The target was the hydrogenase maturation protease from Thermofilum.

Target sequence: MPRAVIIGLGNRLAGDDAFGVLAAEALRECGAPAETVELEVFEAVELLRGAEKAIVVDVVSTEWGNLGEVVALEVLFENIDAEIFRGLWAHRVTPVQLLATAWGVGAFRGKAWVVGVVSDQLEFLSSVSQRTASSFRKVCEVISGLLPELHVDCSCAEKEFSRKLAQPLL

Starting sequence of the 76-residue minibinder: PLTPEKLEKVKKAAKKESKGDPELKKIFDELIKLGEKYLKTGEIDFEELFKLGKAMYNKDDKDQKAFYDLVKDLFM

The predicted pose of the binder on its target:
């Protein structure tokens, strides 16, 4: 079976920016090969090493679409300009920067997508907004369509995601 | 974490793995410069690292593995 990895990217304490992390945790509890990355680009390099397919789950800016919209974009590594790394030290790593690092160092040569929920709700010490949270089922179904070999259990994952939303932040 | 002693070991490995291949030697020399900058400043120049990695894309598997192993020893 080709190895696939799902990476939830985000900051657990920053409103909708927690979405990818909670989504990955819910997926993992339901048997999907999902991991979280919150801090360092090189954490992802080891997770991606030798994978044939990868999905990064995150919230994305309104440049990608309307608030709450679920988008999926394939990353075409040969078309990436090194300029995407300008400002990395000033901002949280983006899904494309994370994937491009793993590809650039030769750890990952597979196919990759960003599956994002469009959001602008990144308030510190807030929980995931209802609009963004309500998109989880569609995110899971997009992941299932891109990685059908995983047989992702979206009914299980939705239940686990809802449970995680009910937990206190701290 | 990178130390001066570890950097010297990586330099020797880079010289060995690029012997007889001037293009590969240029790439590995630039990679070592990034390692030296990282040792001195604590900063990784990801833009330049990506350019070097992209230059490796069409190299054979042996060379790509050597590049990855050097990157791993310097930064990971």
């Amino acid at each position: 079976m080709p190895r696939a990895v799902i990476i939830g990217l985000g900051n657990r304490l920053a409103g909708d920016d927690a979405f990818g992390v909670l989504a990955a945790e819910a997926l993992r509890e339901c048997g999907a090969p999902a991991e979280t990355v919150e801090l360092e680009v090189f954490e992802a390099v080891e997770l991606l090493r030798g994978a044939e397919k990868a999905i990064v789950v995150d919230v994305v800016s309104t440049e990608w679409g309307n608030l709450g919209e679920v988008v999926a974009l394939e990353v075409l590594f040969e078309n990436i300009d090194a300029e995407i790394f300008r400002g990395l030290w000033a901002h949280r790593v983006t899904p494309v920067q994370l994937l491009a690092t793993a590809w650039g160092v030769g750890a990952f040569r597979g196919k990759a997508w960003v599956v994002g929920v469009v959001s602008d709700q990144l308030e510190f010490l807030s929980s995931v907004s209802q609009r963004t949270a309500s998109s989880f089922r569609k995110v899971c179904e997009v992941i299932s369509g891109l990685l059908p070999e995983l047989h992702v259990d979206c009914s299980c994952a939705e239940k686990e995601f809802s449970r995680k939303l009910a937990q206190p932040l701290l | 974490p990178l130390t001066p002693e570890k950097l010297e070991k990586v330099k020797k490995a880079a010289k060995k793995e690029s012997k007889g291949d001037p293009e590969l030697k240029k790439i590995f020399d630039e990679l070592i410069k990034l390692g030296e900058k990282y040792l001195k400043t604590g900063e990784i120049d990801f833009e330049e690292l990506f350019k070097l990695g992209k230059a490796m894309y069409n190299k054979d598997d042996k060379d790509q593995k050597a590049f990855y192993d050097l990157v791993k020893d310097l930064f990971m």

Nothing was measured experimentally; all structures and effects on binding are computational predictions.

The starting design served as the first template, the best design so far, from which each candidate was made and against which it was compared. The first candidate changed Q to G at position 64 and Y to N at position 68. Binder Q64 had hydrogen-bonded to target R109, while Y68 had hydrogen-bonded to target E46 and lain against R49, V105 and A107. Once these substitutions were in the sequence, predicted affinity was lower. G64 made no lasting contact, and N68 hydrogen-bonded to target R49 and the V105 backbone. These bonds apparently did not compensate for the lost ring and the lost link to R109.

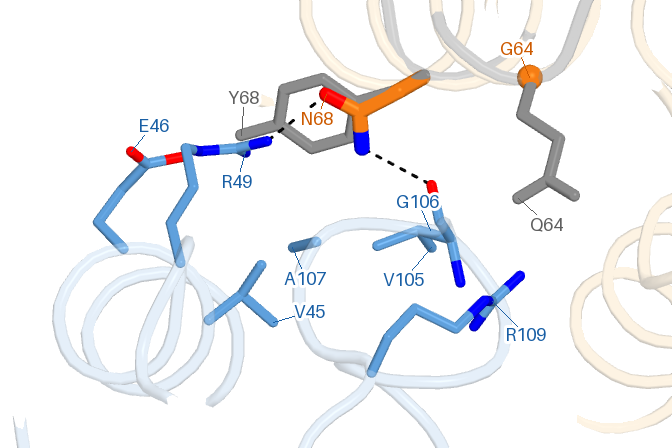
Y to N at position 68 and Q to G at position 64 near target E46, R49, V105 and R109, with old side chains gray, new ones orange and target residues blue. The close-ups each come from a single predicted structure, whose polar contacts are dashed; the text follows the consensus of the predictions, so the two can differ.

Another candidate changed F to A at position 50 and K to Q at position 72. Binder F50, on helix 3, had nestled among target I80, A82, F85, A100, W103 and G104, and K72 had lain near the like-charged target R49. Given this pair, modelled binding dropped sharply. No reliable bound arrangement emerged. Removing the ring probably left a hydrophobic pocket empty, although the two effects could not be separated.

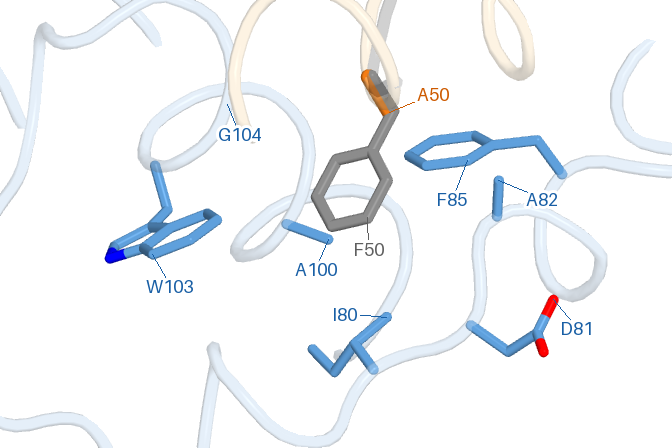
F to A at position 50, laid onto the template's pose, among target I80, F85 and W103.

F to H at position 50 was then combined with M to A at position 76. Besides the pocket residue, this altered the binder's terminal methionine, which had rested on target F42, V45 and E46. All told, the variant was predicted to bind far more weakly. Its placement on the target was uncertain. Histidine is smaller and more polar than phenylalanine and alanine has little reach, so both hydrophobic contacts may have suffered.

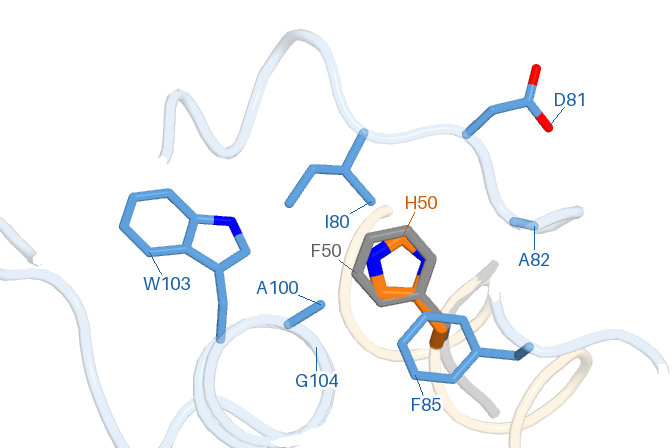
F to H at position 50, among target I80, F85 and W103.

The next substitutions were E to D at position 47 and M to Q at position 76. Binder E47 had touched target A82 and formed a salt bridge with R86, while M76 had covered the patch around target F42. Their computed effect was to reduce binding greatly. Again the complex could not be modelled with confidence. Aspartate preserves charge but shortens the side chain, and glutamine puts a polar amide on a largely nonpolar surface; either could have mattered.

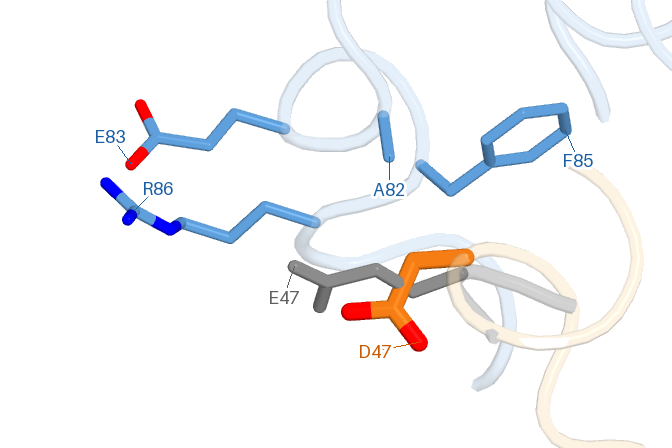
E to D at position 47, beside target A82 and R86.

Y to N at position 57 was paired with F to I at position 67. Binder Y57 had hydrogen-bonded to target E78 and leaned on W103 and R109, and F67 had touched target V105. For this variant, predicted affinity fell relative to the template. N57 hydrogen-bonded to target E78 and R109 and still met W103, but I67 made no persistent contact. The loss of broad aromatic surfaces was a plausible cause.

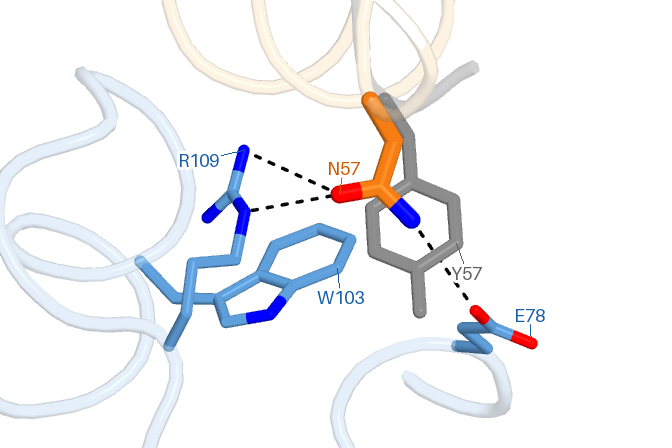
Y to N at position 57, with target E78, W103 and R109.

A further candidate changed Q to N at position 64 and F to W at position 67, the helix 4 residues that had contacted target R109 and V105, respectively. It was predicted to leave the binder better able to bind, and became the template. N64 kept the hydrogen bond to R109, while W67 stayed on V105 and added a hydrogen bond to the target's G104 backbone, although binder F46 and L49 slipped away from target T101 and V105. Tryptophan's ring NH, which phenylalanine lacks, offered a likely explanation, but neither substitution was tested alone.

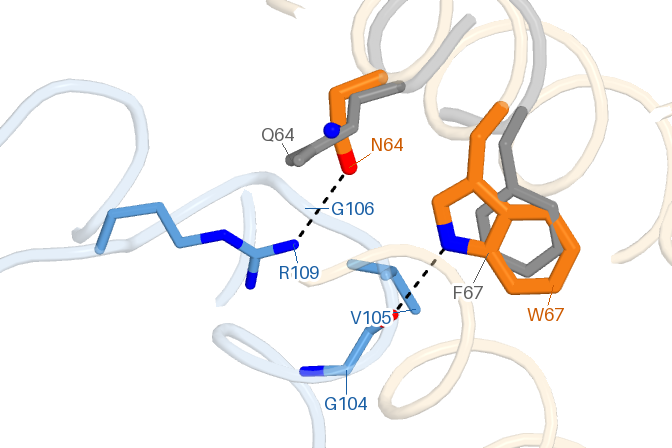
F to W at position 67 and Q to N at position 64, near target G104, V105 and R109.

On this template, K to A at position 54 was combined with V to A at position 71. Binder K54 had hydrogen-bonded to the backbone of target E78 and I80 and lain along E78 and W103; V71 had touched target V105. With both alanines present, expected affinity was much lower. A54 retained only W103, A71 still met V105, and binder E47 and Y57 lost their respective polar links to target R86 and E78. The lysine had probably anchored this edge of the interface.

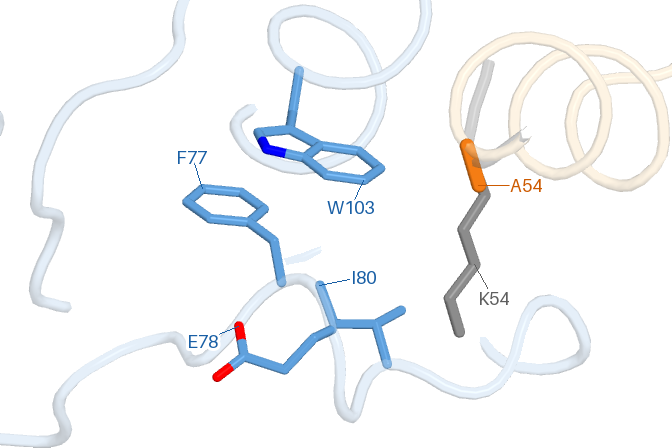
K to A at position 54, beside target E78, I80 and W103.

F to M at position 46 was tried with N to D at position 64. Binder F46 had contacted target V41, F42, F85 and L88, and N64 had hydrogen-bonded to target R109. Given these substitutions, modelled binding rose, and both were carried into the new template. M46 gave up V41 but reached target W89 and T101, D64 formed a salt bridge with R109, and the backbone of binder I44 gained a hydrogen bond to W89. A flexible hydrophobic chain and a complementary charge may both have helped.

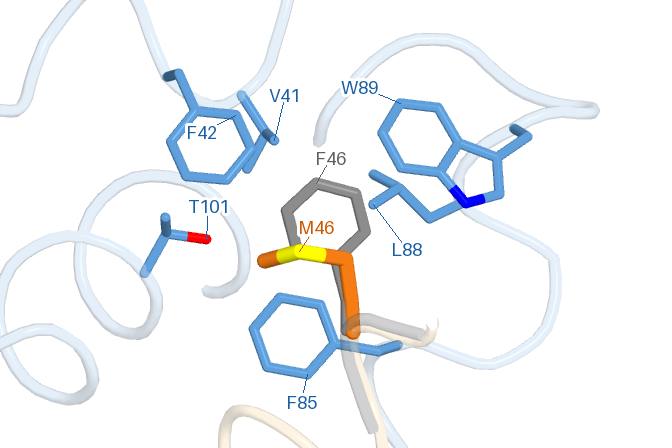
F to M at position 46, among target F42, F85, L88, W89 and T101.

The following candidate changed F to Y at position 50, in the pocket by target F85 and W103, and D to R at position 64, which had paired with target R109. Overall, it was computed to bind much more weakly. Y50 kept the pocket contacts and hydrogen-bonded to the target's F77 backbone, but R64 faced a like charge in R109, and binder W67 lost contact with target V105. Repulsion was a likely contributor, and burying a hydroxyl may also have been costly.

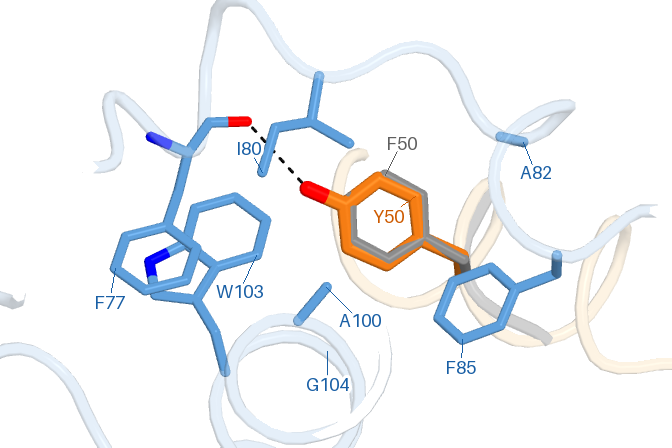
F to Y at position 50, with target F77, I80, F85 and W103.

E to K at position 47 accompanied Y to W at position 68. Binder E47 had been paired with target R86, and Y68 had hydrogen-bonded to target E46 beside R49, V105 and A107. The predicted effect was to reduce binding. K47 formed a salt bridge with target E83 but sat near the positive R86. W68 spread onto target V45 without keeping the hydrogen bond, and binder K72 lost a salt bridge to target E46. The new contacts seemingly did not offset these disturbances.

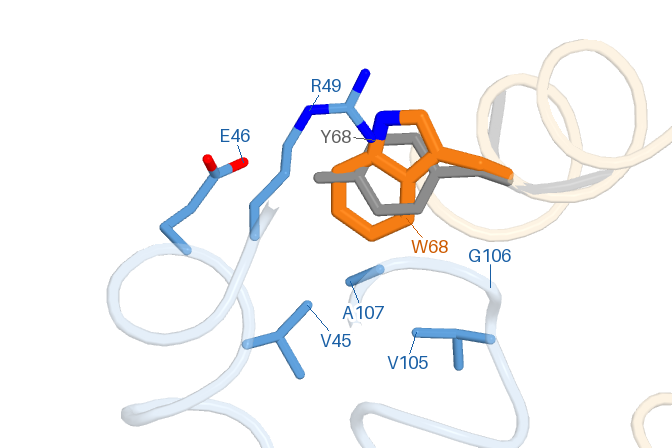
Y to W at position 68, near target V45, E46, R49 and V105.

E to D at position 47 returned with K to M at position 54, replacing the binder's partners for target R86 and for the backbone of E78 and I80. Relative to the template, computed affinity fell steeply. D47 touched only target A82, and M54 only E78. Aspartate appeared too short to reach R86, and methionine, though close to lysine in length, has no amino group to offer backbone carbonyls.

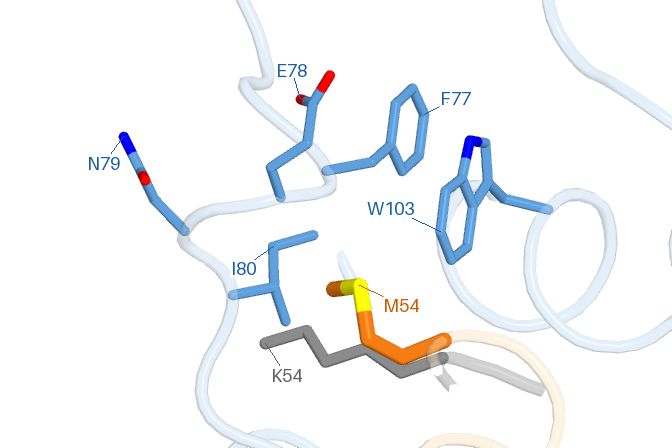
K to M at position 54, beside target E78, I80 and W103.

Another candidate changed E to L at position 47 and L to F at position 49. Binder E47 had bridged to target R86, whereas L49 had only grazed target V105. The variant was expected to bind about as well as the template, which was retained. L47 lay against target A82 and E83, F49 reached G104 and V105, and binder W67 and Y68 gained hydrogen bonds, but the salt bridges to target R86 and R109 disappeared. Gains and losses may have cancelled, suggesting that the R86 bridge was not indispensable.

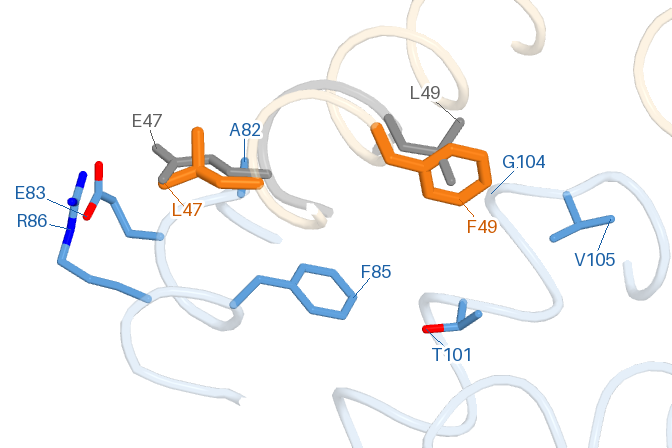
E to L at position 47 and L to F at position 49, near target A82, E83, G104 and V105.

F to M at position 50 was next joined by K to V at position 51. Binder F50 had filled its pocket, and K51 had rested on target A82. Once these were in place, predicted affinity was far lower. M50 no longer reached target I80 or G104, V51 scarcely met A82, and the binder's polar links to target W89 and R86 were lost. Hydrophobicity alone may not have replaced the ring's shape, though the valine could share responsibility.

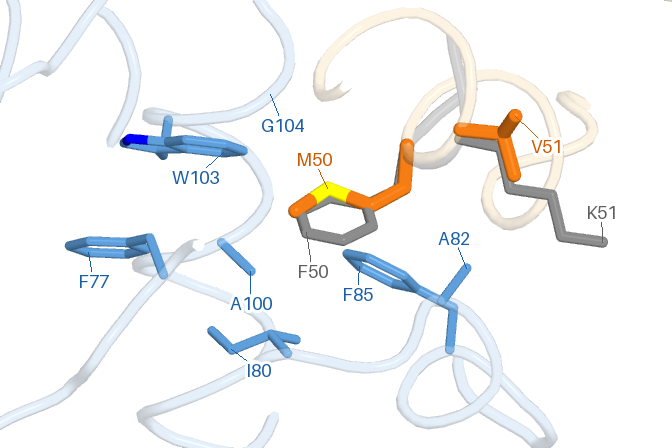
F to M at position 50 and K to V at position 51, near target I80, A82, F85 and W103.

M to F at position 46 was combined with M to L at position 76. Binder M46 had contacted target F42, F85, L88, W89 and T101, and M76 had lain on target F42 and V45. With this pair, modelled binding dropped. F46 regained V41 but lost W89 and T101, while L76 kept only F42. Unbranched, flexible methionine possibly fitted one or both sites better.

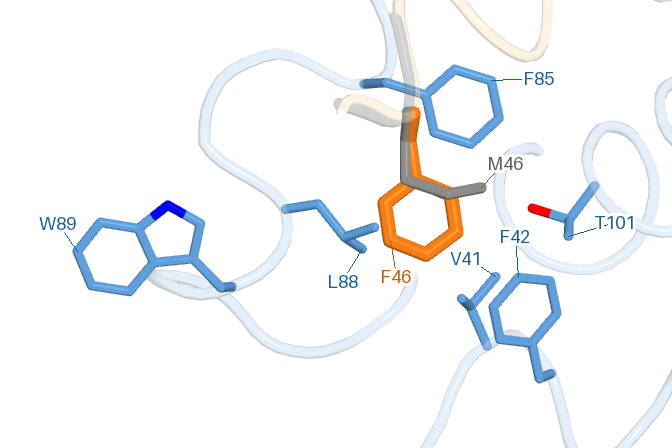
M to F at position 46, among target V41, F42, W89 and T101.

M to F at position 46 was also paired with G to R at position 53. Binder M46 had occupied the site by target F85 and W89, and G53 had just brushed target G104. All told, this variant was predicted to bind far more weakly. Here F46 touched the same residues as methionine had, so its contacts did not explain the decline. R53 hydrogen-bonded to the target's W103 backbone but approached the positive R109, and binder I44, F50 and Y57 each lost an interaction. Crowding and repulsion from the arginine were plausible causes.

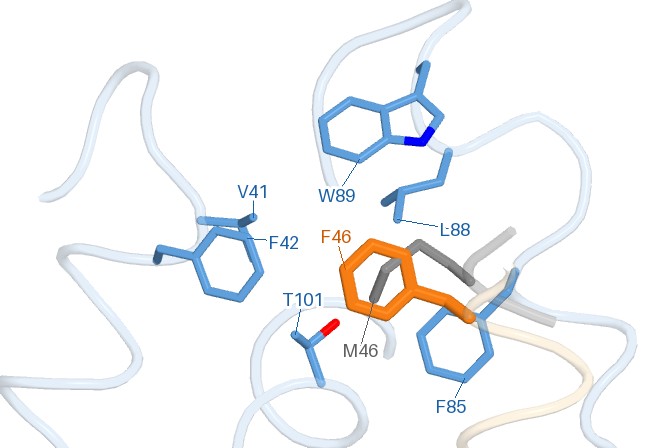
M to F at position 46, with target F42, F85, L88 and W89.

L to K at position 49 was combined with F to Y at position 50. Binder L49 had been in marginal contact with target V105, next to the pocket holding F50. The computed effect was a large reduction in binding. No dependable complex was obtained. A charge and a hydroxyl may have been poorly tolerated against this nonpolar surface.

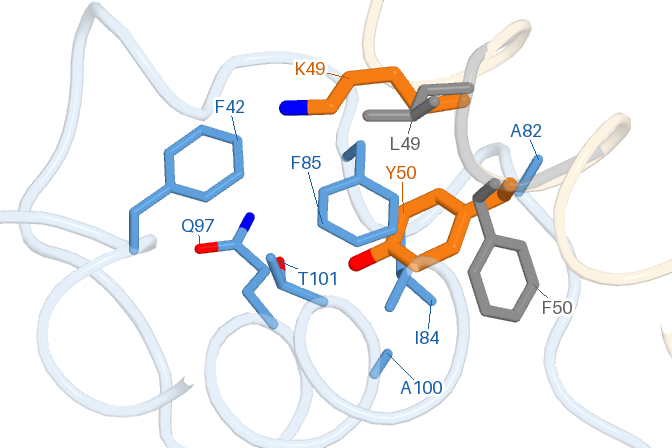
F to Y at position 50 and L to K at position 49, laid onto the template's pose, near target F85, A100 and T101.

The best design overall carried F to M at position 46, Q to D at position 64 (by way of N) and F to W at position 67. It was predicted to bind far better than the starting design, with a confidently modelled interface.

Final sequence: PLTPEKLEKVKKAAKKESKGDPELKKIFDELIKLGEKYLKTGEIDMEELFKLGKAMYNKDDKDDKAWYDLVKDLFM

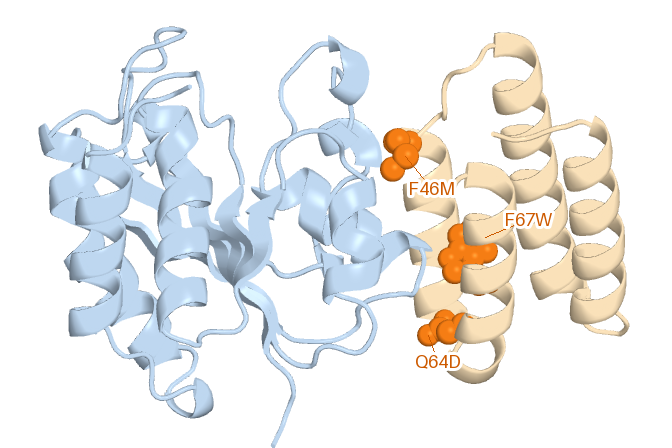
The whole final complex, with the target pale blue, the binder pale orange and side chains that differ from the start as orange spheres.

Although every substitution was judged as part of a pair, the predictions favored a consistent pattern. Its hydrophobic center comprised binder F50, in the pocket formed by target I80, A82, F85, A100, W103 and G104, and binder M46, reaching target F42, L88 and W89. Every candidate that replaced F50 fared far worse. On helix 4, the predictions favored W67, able both to cover target V105 and to bond to the G104 backbone, with Y68 and V71 alongside and M76 on target F42 and V45.

Around this center, the preferred polar residues were binder K54 for the backbone of target E78 and I80, Y57 for E78 and W103, and D64 for R109. Position 47 suited glutamate facing target R86, although leucine was tolerated alongside F49. The predictions argued against aspartate at position 47, smaller residues in place of the interface aromatics, polar groups in the F50 pocket, bulk at position 53, and new positive charges near target R86 or R109.